# Substitutions in an antibody Fv directed at protein YffB

The target was protein YffB from Alphaproteobacteria.

Target sequence: MVTLYGIKNCDTMKKAWSWLDAHEISYTFHDYRVSGIDKPKLEAWCRELGWEKVLNKGSTTFRELPEADRQGLDEKKAIALMLAQPTMIKRPVLDLGDRRILAFKPDVYAAAFSRAR

Starting Fv, numbered sequentially along each chain: VH: QVQLVQSGAEVKKPGSSVKVSCKASGYDFEDLVIHWVRQAPGQGLEWMGIILVIIDEIYYNQRFKGRVTITADESTSTAYMELSSLRSEDTAVYYCARHEDGKTRIEYWGQGTLVTVSS VL: DIVMTQTPLSLSVTPGQPASISCRSSQSLVNVLGETLLHWYLQKPGQSPQLLIYKVSNRLSGVPDRFSGSGSGTDFTLKISRVEAEDVGVYYCMQVLDFPRTFGQGTKLEIK

Modelled complex:
């Protein structure tokens, strides 16, 4: 099962699902703003990928945090921030079941779904 | 409602080019995945290529290598297919088609554009 | 390129009788996710093609349940349990596993 995580009406999300549609990849869309995210799932993503990659420091939400909240980051604090405001989670996240791919790049997606041969 | 409206029929001489337009309405043009398919008289369907508008990524059927160019113009919400070095066997109805959002199939088709190549 | 072969190319059916159309691919249409990427289209006289069945057996909303699709791997079948006059046209199978997308040659269905 393939799940695409992110936020509706975002250019990088539109690129990702346009690519998936054109390549006939079935997926379920999970909107962070509608459904949030499970703490155990977010913890698992951070173990797999590293919290630094999962946390979107480029988001407006993160940049508007008080400076004290943006300093001294570690995995525990990053997870707490993202659970409280899921718009600070990287998007898209492509969940392939056995692994996650952060961000959309056509060649990375192509490699993920390529058949051997 | 999504609509794909194509340009009108054309008569062309061998060796020339034709550019067929496909205007999309009722949908964000940037989100479009547009296929081009042709059908010679009395013949089956032949896939020509696809453009992913927002990525500006294009895949061509290599059978048309060097003769087909697919483009899009965001300001007019229009996709184009240009076929050059026309031959009589290029006489066909040319269709544009798209997938529905979040689906993995072609579901919407333009009305078709007849291109006739004759001396 | 994946070659799609349809049989028969022409079919003449008495109204109310069943029809069966075969489509065979030159290679498996199963993707890395285990889905089989084969669609069926109908082109009625004078019209653009229209989708009937996607991914082997899924009827598009509004398609009568007298249409059914089956098959696996490389062999696929479209069946019409009771042919009606509105079913006249040319039926195409289409593989969407790989680029270029390819169609079968088409099967023309006529009423006797």
């Amino acid at each position: 099962m393939v799940t695409l995580y992110g936020i509706k009406n975002c250019d990088t999300m539109k690129k990702a699902w346009s690519w998936l549609d054109a390549h006939e990849i079935s997926y379920t869309f999970h909107d962070y703003r509608v459904s949030g995210i499970d703490k155990p799932k977010l913890e698992a993503w951070c173990r797999e990928l590293g919290w630094e990659k999962v946390l979107n420091k480029g988001s407006t939400t993160f940049r508007e945090l008080p400076e004290a909240d943006r300093q001294g980051l570690d995995e525990k604090k990053a997870i707490a921030l993202m659970l409280a405001q899921p718009t600070m989670i990287k998007r898209p996240v492509l969940d392939l079941g056995d692994r996650r791919i952060l961000a959309f790049k056509p060649d990375v997606y192509a490699a993920a779904f390529s058949r051997a041969r | 409602q999504v609509q794909l409206v194509q340009s009108g029929a054309e008569v062309k001489k061998p060796g020339s080019s034709v550019k067929v337009s496909c205007k999309a309405s009722g949908y964000d043009f940037e989100d479009l995945v547009i296929h081009w398919v042709r059908q010679a008289p009395g013949q089956g369907l032949e896939w020509m290529g696809i453009i992913l508008v927002i990525i500006d990524e294009i895949y061509y059927n290599q059978r048309f290598k060097g003769r087909v160019t697919i483009t899009a113009d965001e300001s007019t919400s229009t996709a184009y297919m240009e076929l050059s070095s026309l031959r009589s066997e290029d006489t066909a109805v040319y269709y544009c088609a798209r997938h529905e959002d979040g689906k993995t199939r072609i579901e919407y088709w333009g009305q078709g554009t007849l291109v006739t190549v004759s001396s | 390129d994946i070659v799609m072969t349809q049989t028969p190319l022409s079919l003449s059916v008495t109204p109310g009788q069943p029809a069966s159309i075969s489509c065979r691919s030159s290679q498996s249409l199963v993707n890395v996710l285990g889905e089989t990427l084969l669609h069926w289209y109908l082109q009625k006289p004078g019209q653009s093609p229209q989708l009937l069945i996607y991914k082997v057996s899924n009827r598009l909303s509004g398609v009568p349940d007298r249409f059914s699709g089956s098959g696996s791997g490389t062999d696929f079948t479209l069946k019409i349990s009771r042919v009606e006059a509105e079913d006249v046209g040319v039926y195409y199978c289409m593989q969407v596993l790989d680029f270029p997308r390819t169609f079968g040659q088409g099967t023309k269905l006529e009423i006797k």

All structures were predicted, and each effect was computed by comparing modelled interfaces rather than measured.

Mutant 1. Light-chain L37N replaced a CDR-L1 leucine that only grazed target E24. Predicted affinity was essentially unchanged, and the starting design was retained. The asparagine was equally peripheral, suggesting that neither side chain contributed much. Elsewhere, light-chain K55 gained a hydrogen bond to the target E24 backbone, while heavy-chain I55 lost contact with target W19.

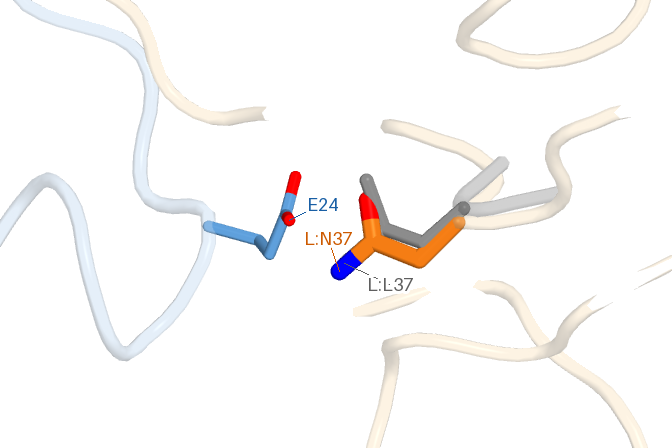
Light-chain L37N beside target E24, with the old side chain in gray, the new one in orange and the target in blue. Dashes in these pictures mark polar contacts in a single prediction; a bond that most other predictions lack is treated as absent in the text.

Mutant 2. Heavy-chain L52E altered a CDR-H2 leucine that lay against target W19 and A22. Predicted affinity decreased sharply. The complex could no longer be modelled with confidence, possibly because a carboxylate is costly to bury against nonpolar side chains.

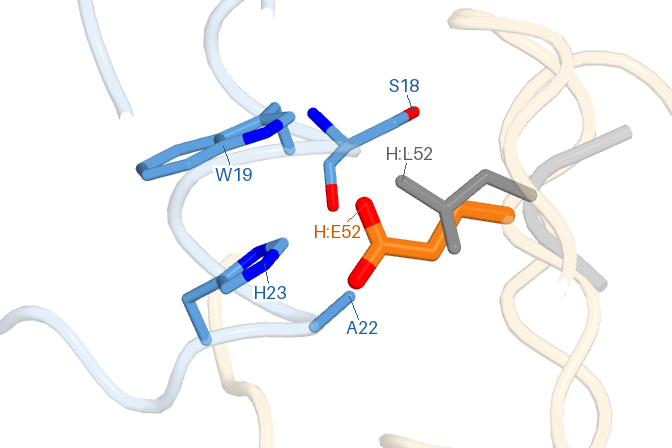
Heavy-chain L52E, overlaid on the earlier design's pose, with target S18, W19, A22 and H23.

Mutant 3. Heavy-chain H99N/K103A changed two CDR-H3 residues that lightly touched target D21, with the histidine also brushing target E24. The pair was expected to reduce affinity greatly, and no reliable binding orientation emerged. Removing a lysine and a histidine near two acidic residues may have weakened electrostatic complementarity, although the separate effects were unresolved.

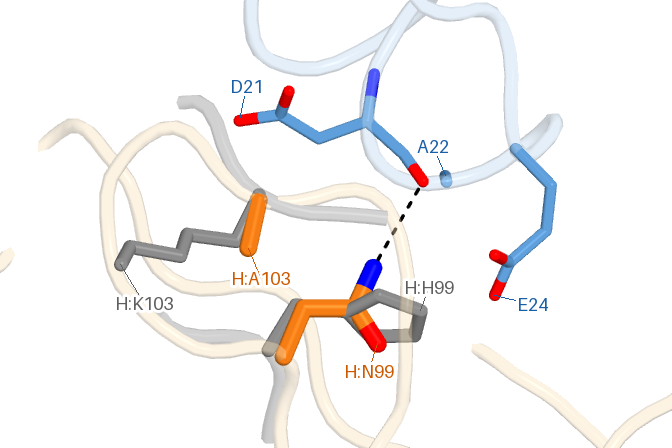
Heavy-chain H99N/K103A with target D21, A22 and E24.

Mutant 4. Heavy-chain V33I lengthened a CDR-H1 side chain that rested on target S18 and A22. Predicted affinity increased, making this the best design so far. The isoleucine kept both contacts and also reached target D21. Its extra carbon probably filled space along the target helix while preserving the branched shape of valine.

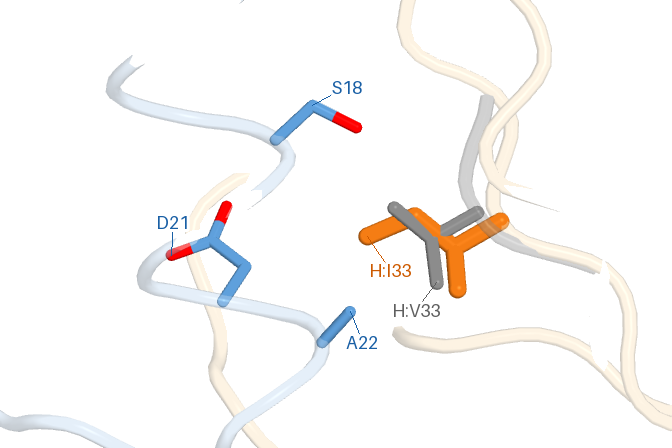
Heavy-chain V33I with target S18, D21 and A22.

Mutant 5. Heavy-chain I55H/E57V replaced a CDR-H2 isoleucine that contacted target K15, W19 and F104, and a glutamate that lay against target P106. The combination was expected to reduce affinity. The histidine still touched target K15 and F104 and hydrogen-bonded to the K15 backbone, but it lost W19, and the valine made no persistent contact. The new hydrogen bond apparently did not repay the lost packing.

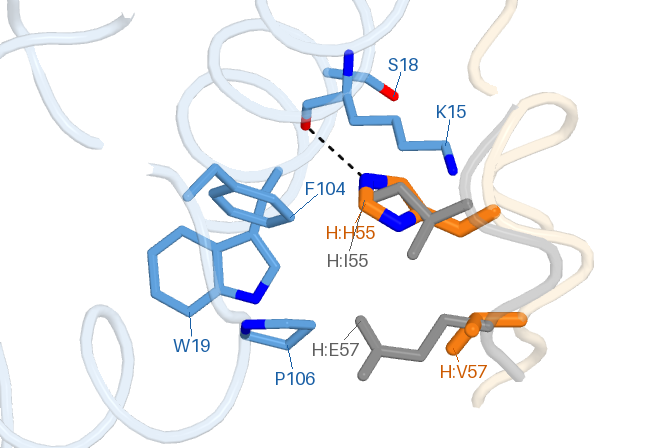
Heavy-chain I55H/E57V with target K15, W19, F104 and P106.

Mutant 6. Heavy-chain I33F was combined with light-chain V96R. The isoleucine had covered target S18, D21 and A22, and the CDR-L3 valine had rested on target E24. A large decrease in predicted affinity followed. Although the arginine formed a salt bridge with target E24 and other contacts appeared, the phenylalanine lost target S18 and heavy-chain T104 lost target E24. One or both replacements may have been too bulky.

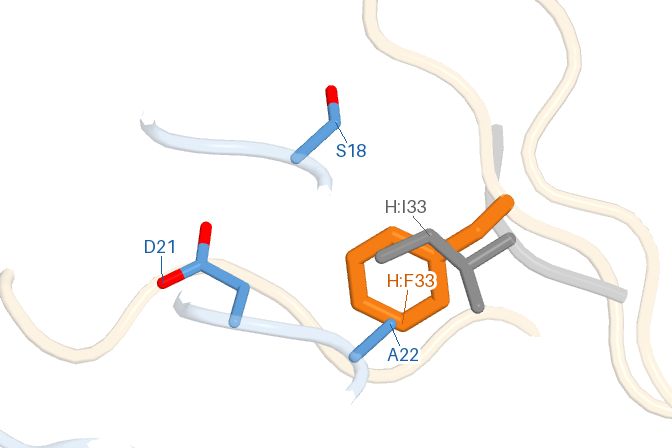
Heavy-chain I33F with target S18, D21 and A22.

Mutant 7. Light-chain N31S shortened a CDR-L1 residue linked to target R115 by a backbone hydrogen bond. Predicted affinity decreased. The serine made only marginal contact with that arginine, and neighboring light-chain V32 also lost its packing against it. The asparagine may therefore have helped position the loop against the target's C-terminal segment.

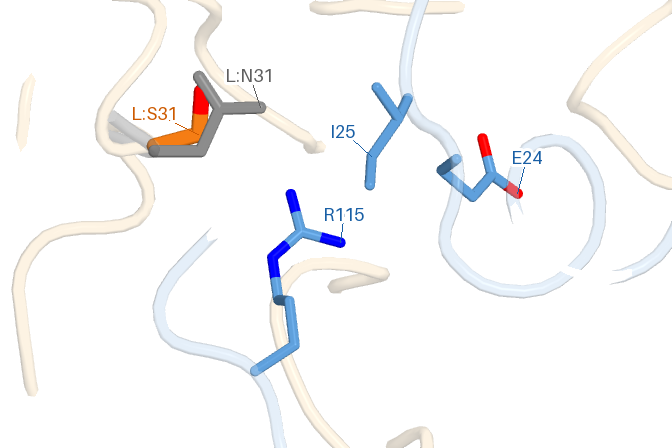
Light-chain N31S with target E24, I25 and R115.

Mutant 8. Light-chain N31S/F99H changed the same asparagine together with a CDR-L3 phenylalanine that packed against target H23. This mutant was expected to reduce affinity substantially, and its placement on the target was uncertain. Because the serine alone had cost less, the smaller, more polar histidine ring probably added to the penalty.

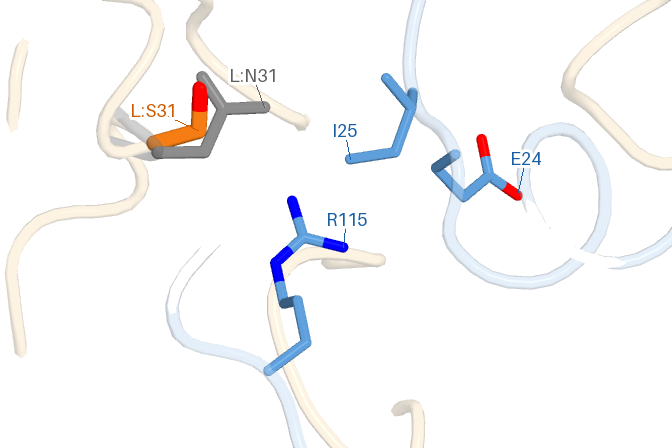
Light-chain N31S in the double mutant, with target E24, I25 and R115.

Mutant 9. Light-chain F99T, made alone, removed the aromatic ring that lay against target H23. The result was a decrease in predicted affinity. The threonine had no lasting target contact, although light-chain L37 gained packing on target E24. A large, nonpolar ring appeared better suited to reaching and covering the target histidine.

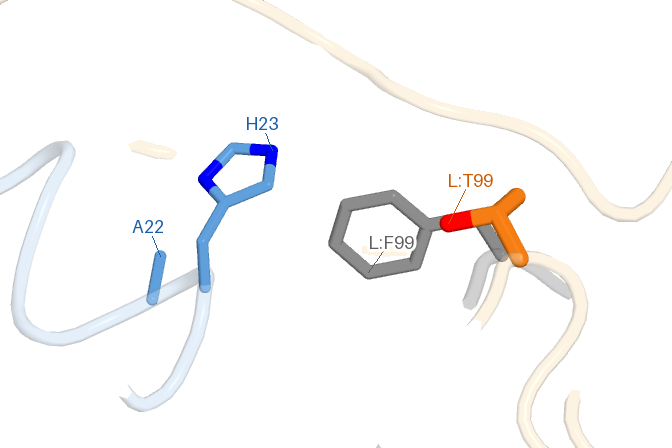
Light-chain F99T with target A22 and H23.

Mutant 10. Light-chain V96N put an amide in place of the valine resting on target E24. The substitution was expected to reduce affinity. Yet the asparagine kept that contact and added a hydrogen bond, and light-chain L37 and K55 also packed against the glutamate. These contacts did not explain the result, though the cost of stripping water from polar groups may have contributed.

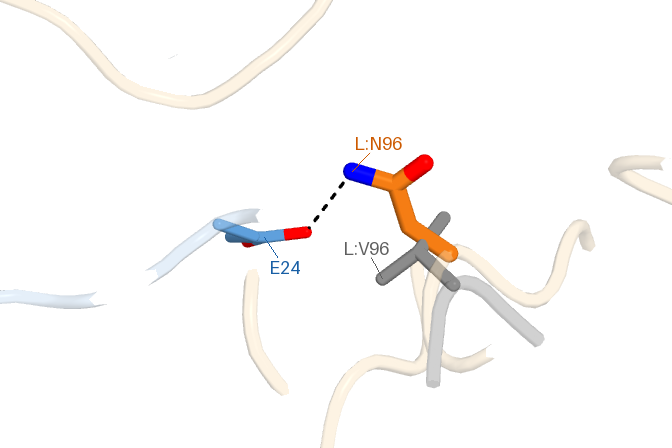
Light-chain V96N with target E24.

Mutant 11. Heavy-chain L52S shortened the leucine that, in the best design so far, contacted target A22. Predicted affinity decreased steeply, and no dependable model of the complex was obtained. With both glutamate and neutral serine disfavored, loss of hydrophobic bulk was a likelier shared cause than charge alone.

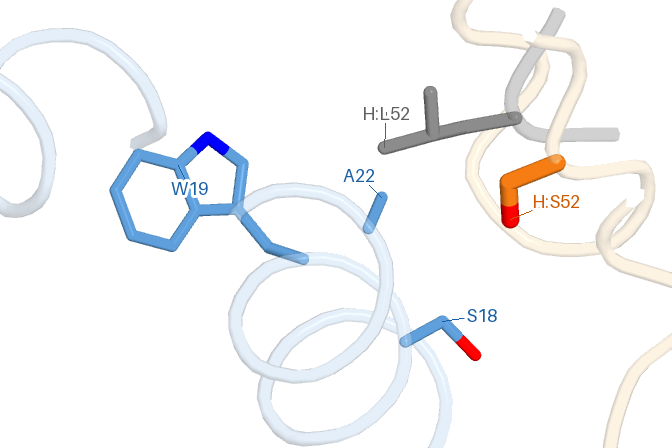
Heavy-chain L52S with target S18, W19 and A22.

Mutant 12. Heavy-chain D31L/I55V replaced a CDR-H1 aspartate that skimmed target K14 and the isoleucine contacting target K15, W19 and F104. The pair was expected to enhance affinity and was carried forward. The leucine packed against target K14, while the valine kept target K15 and F104 but not W19. Leucine may have suited the lysine's long hydrocarbon stem, but neither substitution was examined alone.

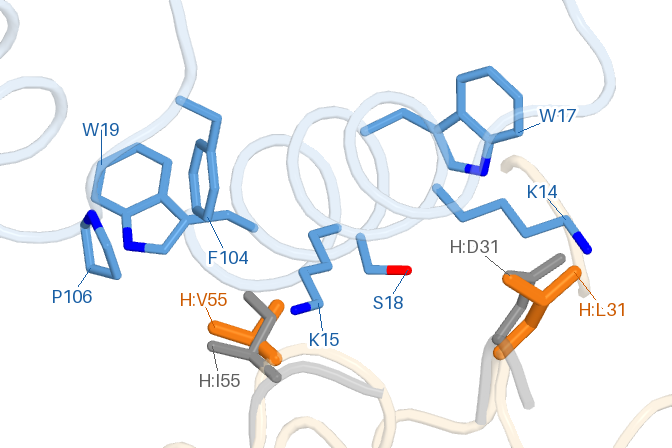
Heavy-chain D31L/I55V with target K14, K15, W19, F104 and nearby residues.

Mutant 13. Heavy-chain I34L and light-chain D98E altered residues in CDR-H1 and CDR-L3 that had no consistent contact with the target. Predicted affinity increased, and this mutant became the best design so far. Neither new residue engaged the target steadily, but heavy-chain V55 now reached target W19 and heavy-chain H99 packed against target A22. An indirect adjustment of the loops was plausible, though it could not be assigned to either substitution.

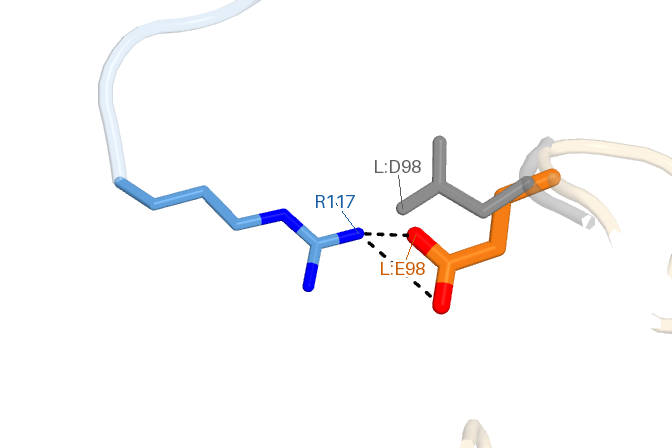
Light-chain D98E with target R117.

Mutant 14. Heavy-chain Y59M and light-chain S28W replaced a CDR-H2 tyrosine lying against target H23 and a CDR-L1 serine at the edge of target R115. Together they were expected to reduce affinity. The methionine only grazed the histidine, and the tryptophan found no stable partner. Heavy-chain V55 and E57 lost target W19 and P106, respectively, while light-chain L37 gained target E24. Looser packing along CDR-H2 was one possible cause.

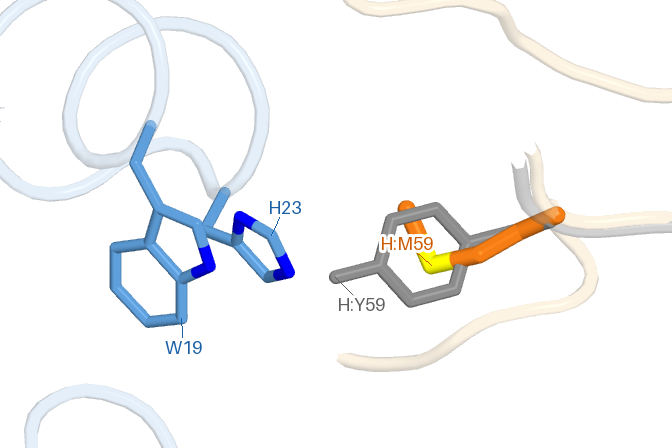
Heavy-chain Y59M with target W19 and H23.

Mutant 15. Heavy-chain I50L and light-chain L97Y changed residues in slight contact with target A22 and R115, respectively. Predicted affinity decreased. The leucine remained marginal, whereas the tyrosine packed against target R115 and hydrogen-bonded to it. Heavy-chain L52 and Y59 also gained interactions, but light-chain V30 lost its backbone hydrogen bond to target R115. That loss may have outweighed the gains, although the contacts gave no clear explanation.

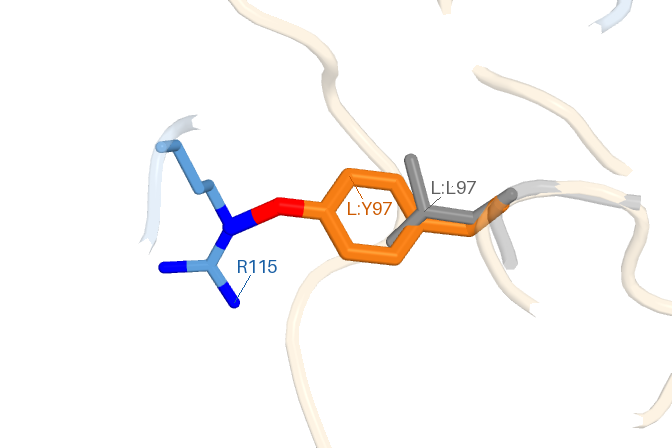
Light-chain L97Y with target R115.

Mutant 16. Heavy-chain H99A removed a ring that rested on target A22, and light-chain L97I reshaped the leucine bordering target R115. The mutant was expected to reduce affinity. The alanine made no sustained contact, while the isoleucine packed against the arginine. Light-chain E98 gained a salt bridge to target R115 and heavy-chain T104 a hydrogen bond to target E24, but the light-chain V30 backbone bond was again lost. Either that loss or the missing histidine could have been responsible.

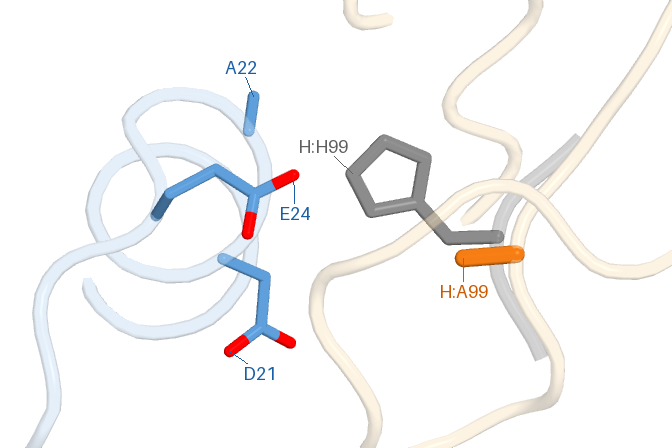
Heavy-chain H99A with target D21, A22 and E24.

Mutant 13 was the best design overall, carrying heavy-chain D31L/V33I/I34L/I55V and light-chain D98E. Its interface was modelled with confidence, and its predicted affinity was far higher than that of the starting Fv.

Final sequence: VH: QVQLVQSGAEVKKPGSSVKVSCKASGYDFELLILHWVRQAPGQGLEWMGIILVIVDEIYYNQRFKGRVTITADESTSTAYMELSSLRSEDTAVYYCARHEDGKTRIEYWGQGTLVTVSS VL: DIVMTQTPLSLSVTPGQPASISCRSSQSLVNVLGETLLHWYLQKPGQSPQLLIYKVSNRLSGVPDRFSGSGSGTDFTLKISRVEAEDVGVYYCMQVLEFPRTFGQGTKLEIK

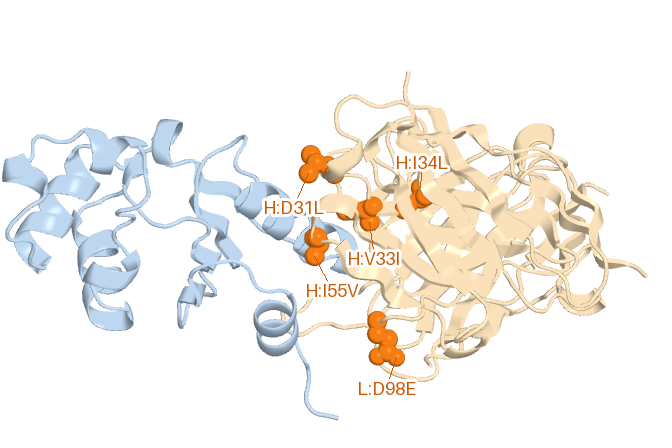
The final complex, with the target in pale blue, the Fv in pale orange and side chains differing from the start as orange spheres.

Overall, the predictions favored medium-sized aliphatic side chains along the target helix from K14 to A22. Support was clearest for isoleucine at heavy-chain position 33 and leucine at 52. Heavy-chain L31 and V55 were favored as a pair, as were heavy-chain L34 and light-chain E98 outside the direct contacts. Rings were preferred around target A22 and H23, most directly light-chain F99 and, on the evidence of combined substitutions, heavy-chain Y59 and H99. Light-chain N31 and the backbone hydrogen bonding between CDR-L1 and target R115 also appeared worth preserving, as did the small, nonpolar light-chain V96 against target E24.

The predictions disfavored charged or small polar residues at heavy-chain position 52 and polar replacements at light-chain positions 96 and 99. They also disfavored enlarging heavy-chain 33 and light-chain 96 together, or removing heavy-chain H99 and K103 together. Added hydrogen bonds and salt bridges repeatedly accompanied lower predicted affinity, so the models gave little reason to trade well-fitted nonpolar packing for them.